Mutations in a minibinder designed against a fungal histone deacetylase interacting protein

The target was a histone deacetylase interacting domain-containing protein from Agaricaceae, possibly a single domain of it.

Target sequence: MLMNAPHPSNTLTAADPIKRAYEYLNQVRAQLLNNREVYDRFLEVMGRFKEQSLERLEVMERVAELFAGHHQLLSGFNQFLPKGYRLEPSDDPSHLNHVVIITPEGRRESQN

Starting minibinder: QMSKKLKKRVKKLRKNFEKAYKEFKAKIAAKAAALAAAGDEEEAEKTALTEKLEDFMYFLKEAYYEKEEEKLEEEQ

Structure prediction before any mutation:
Amino acid sequence: MLMNAPHPSNTLTAADPIKRAYEYLNQVRAQLLNNREVYDRFLEVMGRFKEQSLERLEVMERVAELFAGHHQLLSGFNQFLPKGYRLEPSDDPSHLNHVVIITPEGRRESQN
Amino acid sequence: QMSKKLKKRVKKLRKNFEKAYKEFKAKIAAKAAALAAAGDEEEAEKTALTEKLEDFMYFLKEAYYEKEEEKLEEEQ
């Protein structure tokens, strides 16, 4: 194959998600340059998950609040969630700045 | 016996992730050091992995382990 050789990094299952996480965090930092406190709170949420003081659903709830109105950051966060878990912007005209939290057990809005 | 083999494969999966992460950190640290040496300290700081990045990587790896370990269980 002449022009689009396979990317060697795509054959390493563990390395690819690590690179995507690094790139996503850089995206978060870049898009929140004028909202530094939101960026810092996002990182604090991750630290609390690592310390086991927050569970995954609680992390999702806080990320939904933090990234409300930042649809690209919401969409990108989904690549780091397990099967059946997702964040989506609300399509309800009455709640356009709300986020829908989807789990295997159902869906609900984050602004409750 | 089957449980023992599965535990060994799970341990190897997790070890491989930690190895890949260690290698990634080393690459990024070298890139940041090169940028700092060239006088581009702002870009070096943006490139560097910090303890804050570690926390996010921990979140990522938990979901990765869940997905990949399920695949290993299905192979048994």
């Amino acid at each position: 194959m002449l022009m689009n050789a396979p990317h060697p990094s795509n054959t390493l299952t563990a390395a690819d998600p690590i690179k995507r996480a690094y790139e996503y965090l850089n995206q978060v930092r870049a898009q929140l340059l004028n909202n530094r406190e939101v960026y810092d709170r996002f990182l604090e949420v991750m630290g609390r998950f690592k310390e086991q003081s927050l569970e995954r659903l609680e992390v999702m709830e806080r990320v939904a609040e933090l990234f409300a109105g930042h649809h690209q950051l919401l969409s990108g966060f989904n690549q780091f969630l397990p099967k059946g878990y997702r964040l989506e912007p609300s399509d309800d005209p009455s709640h356009l700045n709300h986020v829908v939290i989807i789990t295997p057990e159902g869906r609900r809005e984050s602004q409750n | 016996q089957m449980s023992k083999k599965l535990k060994k494969r799970v341990k190897k999966l997790r070890k491989n992730f930690e190895k890949a992460y260690k290698e990634f950190k080393a690459k990024i640290a070298a890139k940041a050091a090169a940028l700092a040496a060239a006088g581009d300290e702002e870009e070096a700081e943006k490139t560097a992995l910090t303890e804050k990045l570690e926390d996010f990587m921990y979140f990522l790896k938990e979901a990765y382990y869940e997905k990949e370990e399920e695949k290993l269980e299905e192979e048994q």

All structures and binding outcomes below were computed, and none was measured experimentally.

1. With F56V/F59M, predicted binding suffered greatly relative to the starting design, which remained the current lead. Both positions lay in the binder's third helix. F56 had contacted the target's A21, Y24, F42, M46 and F80, whereas valine reached only F42 and M46. F59 had met the target's M46, F49, V59, F77 and L81, whereas methionine kept only F49. The binder also shifted. The rings probably filled this hydrophobic surface better, although their separate contributions were unresolved.

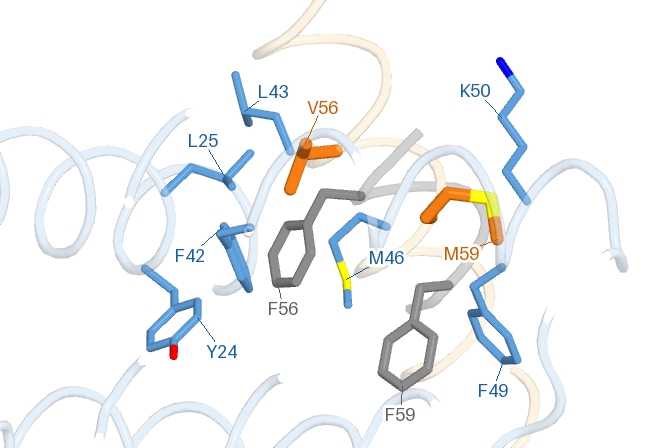
F56V/F59M near the target's F42, M46 and F49, with old side chains gray, new ones orange and target residues blue. Dashes in these pictures mark polar contacts in a single prediction; a bond that most other predictions lack is treated as absent in the text.

2. Predicted affinity improved after L60A, and this mutant became the current lead. In the third helix, leucine had touched the target's P17, A21 and F80, while alanine retained only F80. Nearby, the binder's F56 gained the target's L25, A63 gained F80, and K67 moved its hydrogen bond from the backbone of the target's L81 to that of Q79. The smaller side chain may have let the helix settle more snugly.

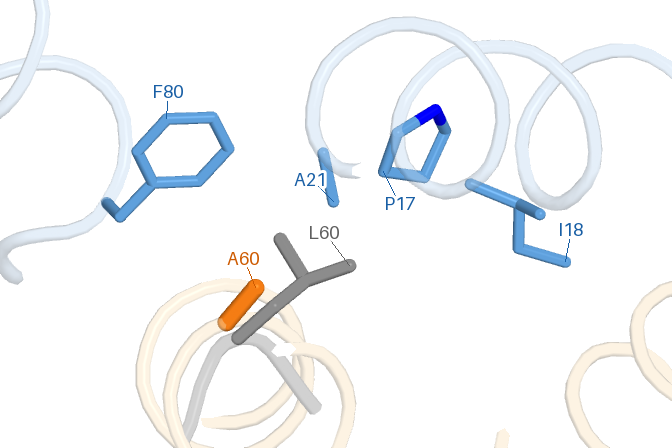
L60A beside the target's P17, A21 and F80.

3. Benchmarked against the current lead, Y58W ranked about equally for predicted binding and was not retained. Either ring at this third-helix position rested on the target's F49 and K50, so the larger indole found no new partner.

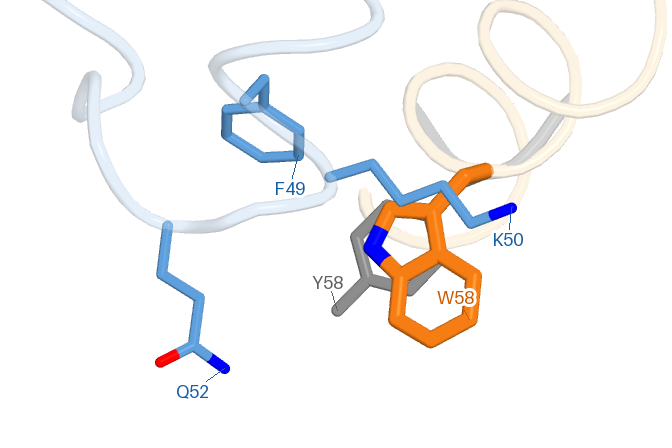
Y58W beside the target's F49 and K50.

4. The F17H/F56L mutant was expected to bind far less avidly than the current lead and was discarded. In the first helix, histidine preserved the contact with the target's I18. Leucine at 56 kept the target's A21, L25 and F80 but lost Y24, F42 and M46. This suggested that hydrophobicity without the reach of a ring was insufficient, though the more polar histidine may also have contributed.

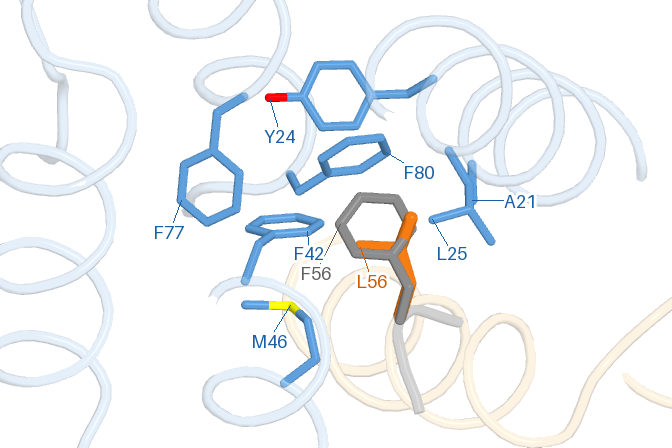
F56L among the target's A21, Y24, L25, F42, M46 and F80.

5. T47V/F56R was predicted to be a much worse binder and was dropped. T47, in the second helix, had formed a backbone hydrogen bond with the target's Y22, which valine only grazed. Arginine at 56 touched just the target's L25 and L43, and the binder's K52, L53 and D55 each lost contact with a partner. A charged group probably suited the hydrophobic pocket poorly, but the lost hydrogen bond offered another explanation.

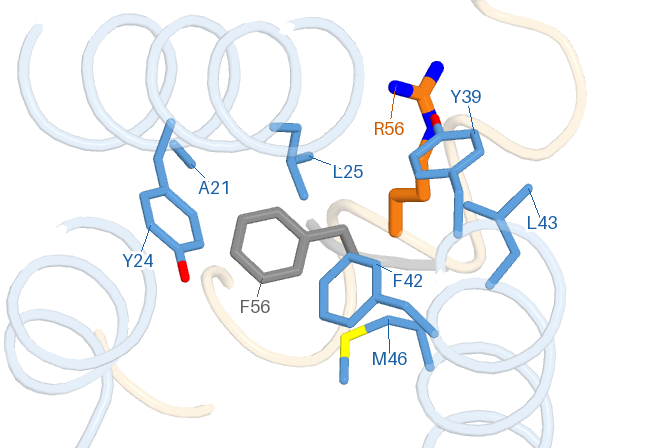
F56R near the target's L25, F42, L43 and M46.

6. With F24Y/D55T, modelled binding was essentially unaffected, and the current lead stood. Tyrosine in the first helix kept the target's I18 and Y22 and added K19. Threonine in the third helix kept the target's M46 but gave up G47 and the aspartate's salt bridge to K50. Either that bridge mattered little or the two mutations offset each other.

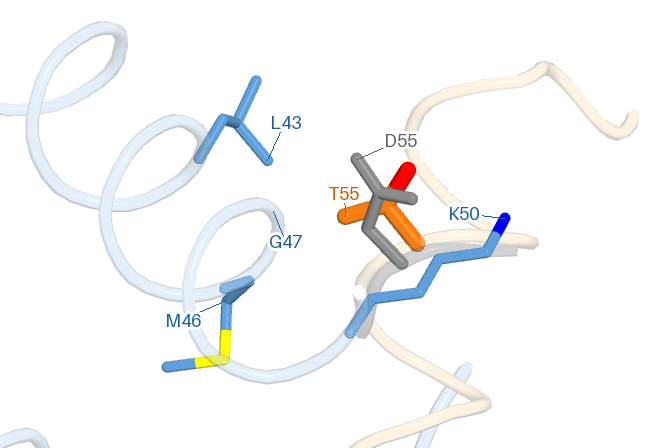
D55T near the target's M46, G47 and K50.

7. Computed affinity fell sharply after K12D/E54L, and neither mutation was kept. Position 12, in the first helix, had no stable target contact with either residue. E54, in the third, had brushed the target's K50, while leucine touched nothing consistently. The binder shifted, its Y21 and F24 losing the target's I18, and F24 also losing Y22. The mutated residues' own contacts did not explain this, although altered charges might have disturbed the arrangement of the binder's helices.

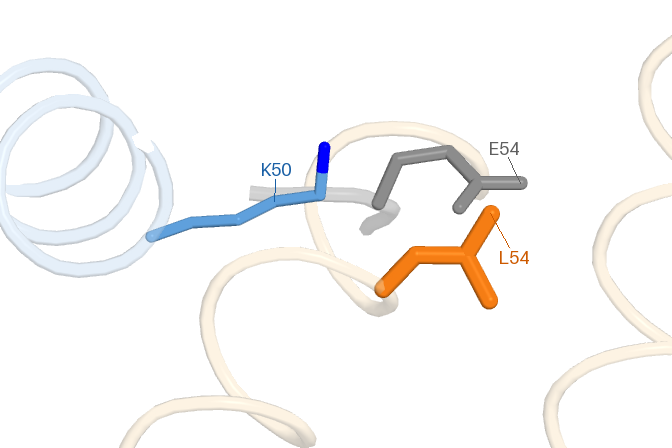
E54L near the target's K50.

8. Compared with the current lead, K52E/M57L ranked about level in predicted binding and was not adopted. In the third helix, glutamate kept the target's L43 but lost Y39, and leucine kept I18 but lost A21, which the binder's L53 picked up. Both positions appeared tolerant, even of a charge reversal at 52.

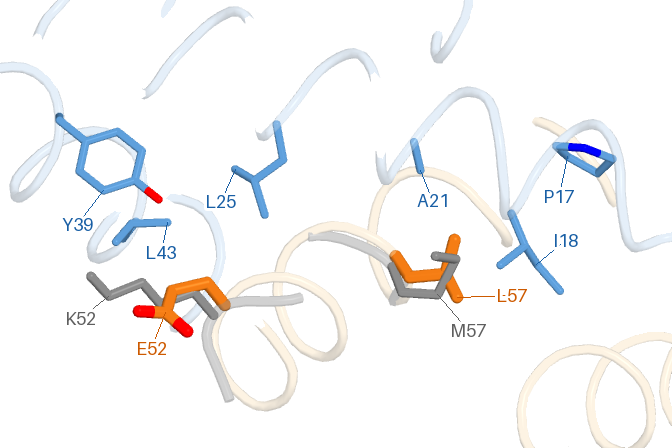
K52E/M57L near the target's I18, A21, Y39 and L43.

9. The E66L/E70Q mutant was expected to bind about as avidly as the current lead, which stayed in place. Late in the third helix, leucine preserved the contact with the target's P82 but could not form the glutamate's salt bridge to R56. Position 70 only skimmed the target's K83 in either form. The salt bridge seemed dispensable, as exposed ion pairs often are.

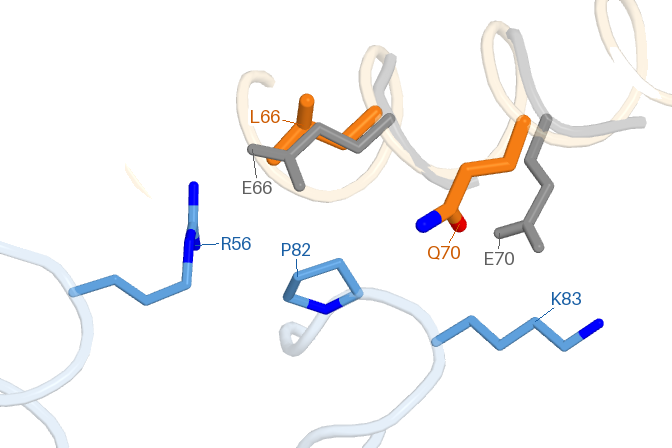
E66L/E70Q near the target's R56, P82 and K83.

10. N16D/Y58W was probably a neutral change in predicted binding and was set aside. Asparagine and aspartate in the first helix each made only glancing contact with the target's A14. Tryptophan again lay against the target's F49 and K50, just as tyrosine had.

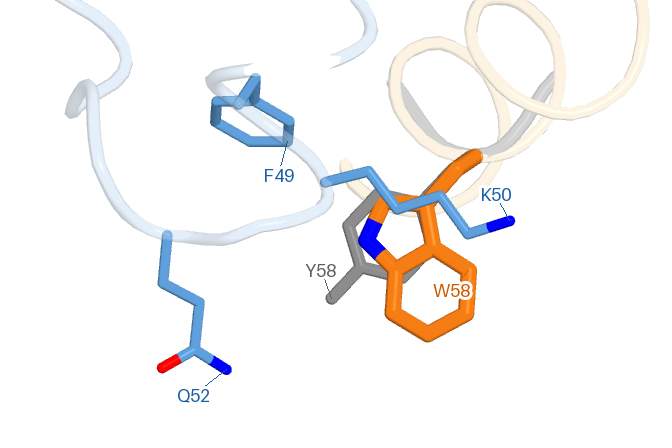
Y58W next to the target's F49, K50 and Q52.

11. With N16G/A63K, predicted binding suffered, and the mutant was rejected. Glycine lost the faint contact with the target's A14. Lysine, in the third helix, kept the target's F80, lost L81 and hydrogen-bonded to the backbone of Q79, while the binder's K67 lost both that bond and its contact with the target's P82. The long side chain may have displaced its neighbour, or glycine may have destabilised the first helix.

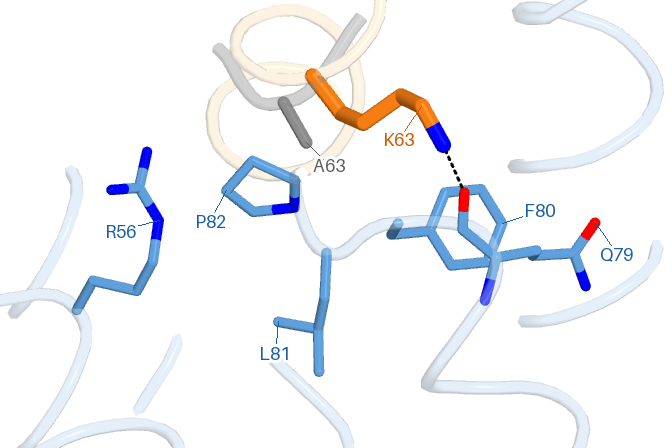
A63K beside the target's Q79, F80, L81 and P82.

12. Predicted affinity was about unchanged after K27E, which was not carried forward. Neither residue at this first-helix position engaged the target steadily, consistent with indifference to its charge.

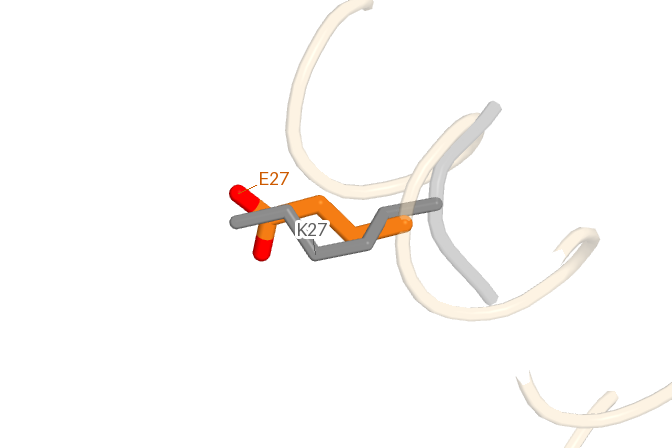
K27E, with no target residue close enough to be drawn.

13. Set against the current lead, N16D/K46A ranked about equally for modelled binding and did not replace it. Position 16 still scarcely reached the target's A14. In the second helix, lysine had leaned on the target's R29, whereas alanine only brushed N26 and R29, suggesting that the long side chain contributed little.

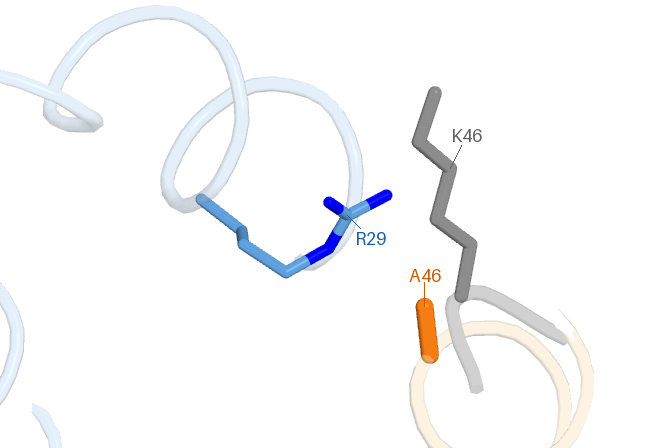
K46A near the target's R29.

14. The L53E/D55V mutant was expected to bind more avidly and became the current lead. Early in the third helix, L53 had touched only the target's Y22. Glutamate instead lay against the target's L25, Y39 and L43, formed a salt bridge with R29 and hydrogen-bonded to Y39, while the binder's M57 took up Y22. Valine at 55 gave up the salt bridge to the target's K50, kept M46 and G47, and added L43. Each residue plausibly matched its surroundings better, pairing acid with base and valine with a nonpolar patch, but neither was tested alone.

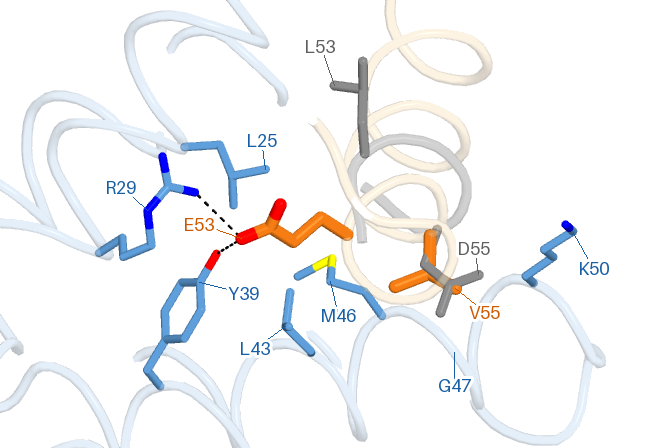
L53E/D55V among the target's L25, R29, Y39, L43, M46 and G47.

15. Y21E/F24L was predicted to be a worse binder and was not kept. Both first-helix positions still touched the target's I18, but leucine no longer reached the target's Y22 as phenylalanine had. The loss of that aromatic contact, a charge beside the nonpolar I18, or both could have been responsible.

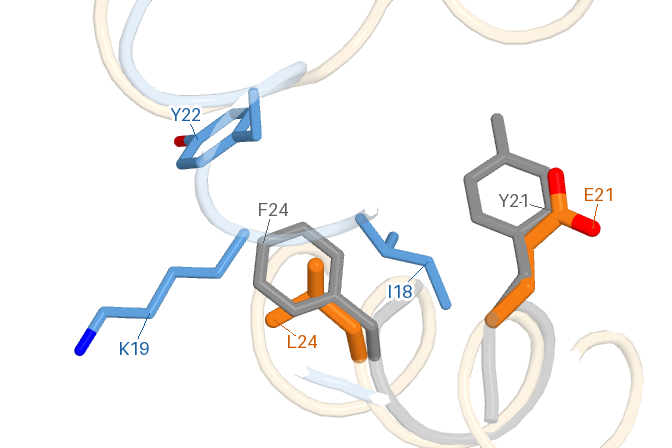
Y21E/F24L near the target's I18, K19 and Y22.

16. With Y64L, modelled binding suffered, and the current lead was retained. Both residues at this third-helix position contacted the target's P17, while elsewhere the binder's E53 lost the target's L43 and F24 gained K19. These changes did not clearly explain the result, although aromatic rings often stack favourably on proline.

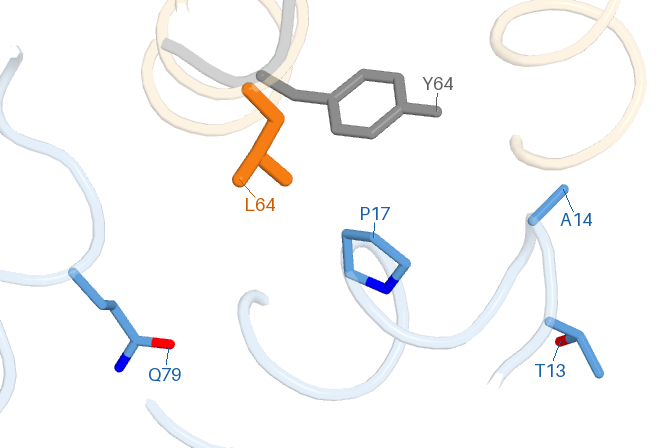
Y64L near the target's A14 and P17.

The best design overall carried L53E/D55V/L60A. It was predicted to bind far better than the starting design, with a confidently modelled interface.

Final sequence: QMSKKLKKRVKKLRKNFEKAYKEFKAKIAAKAAALAAAGDEEEAEKTALTEKEEVFMYFAKEAYYEKEEEKLEEEQ

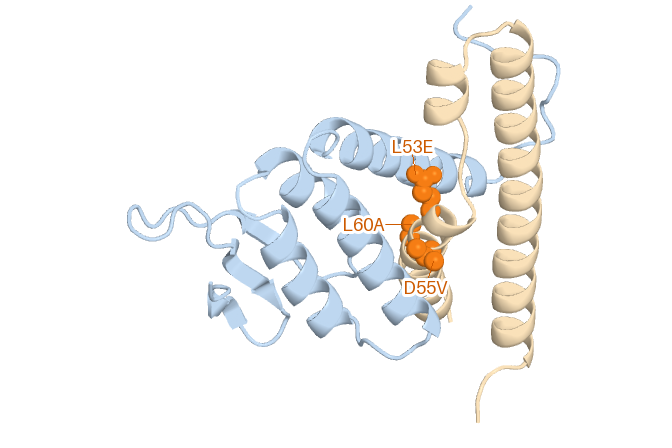
The final complex, with the target pale blue, the binder pale orange and side chains differing from the start shown as orange spheres.

The predictions favoured a third helix presenting F56 and F59 to the hydrophobic surface around the target's F42, M46, F49, F77 and F80. Every mutant lacking F56 fared far worse, although each carried a second mutation. Around these rings, the models preferred a small alanine at binder position 60 and tyrosine at 64, over the target's P17. They also favoured glutamate at 53, facing the target's R29 and Y39, together with valine at 55. Aromatic residues at binder positions 21 and 24 covered the target's I18 and Y22.

Binder positions 16, 27, 46, 52, 57, 58, 66 and 70 accepted at least one substitution with little predicted effect, and the salt bridges to the target's K50 and R56 appeared expendable. The predictions argued against shrinking or charging the aromatic anchors, against lysine at 63 combined with glycine at 16, and against assuming that residues with little target contact, such as the binder's K12 and E54, could be changed freely.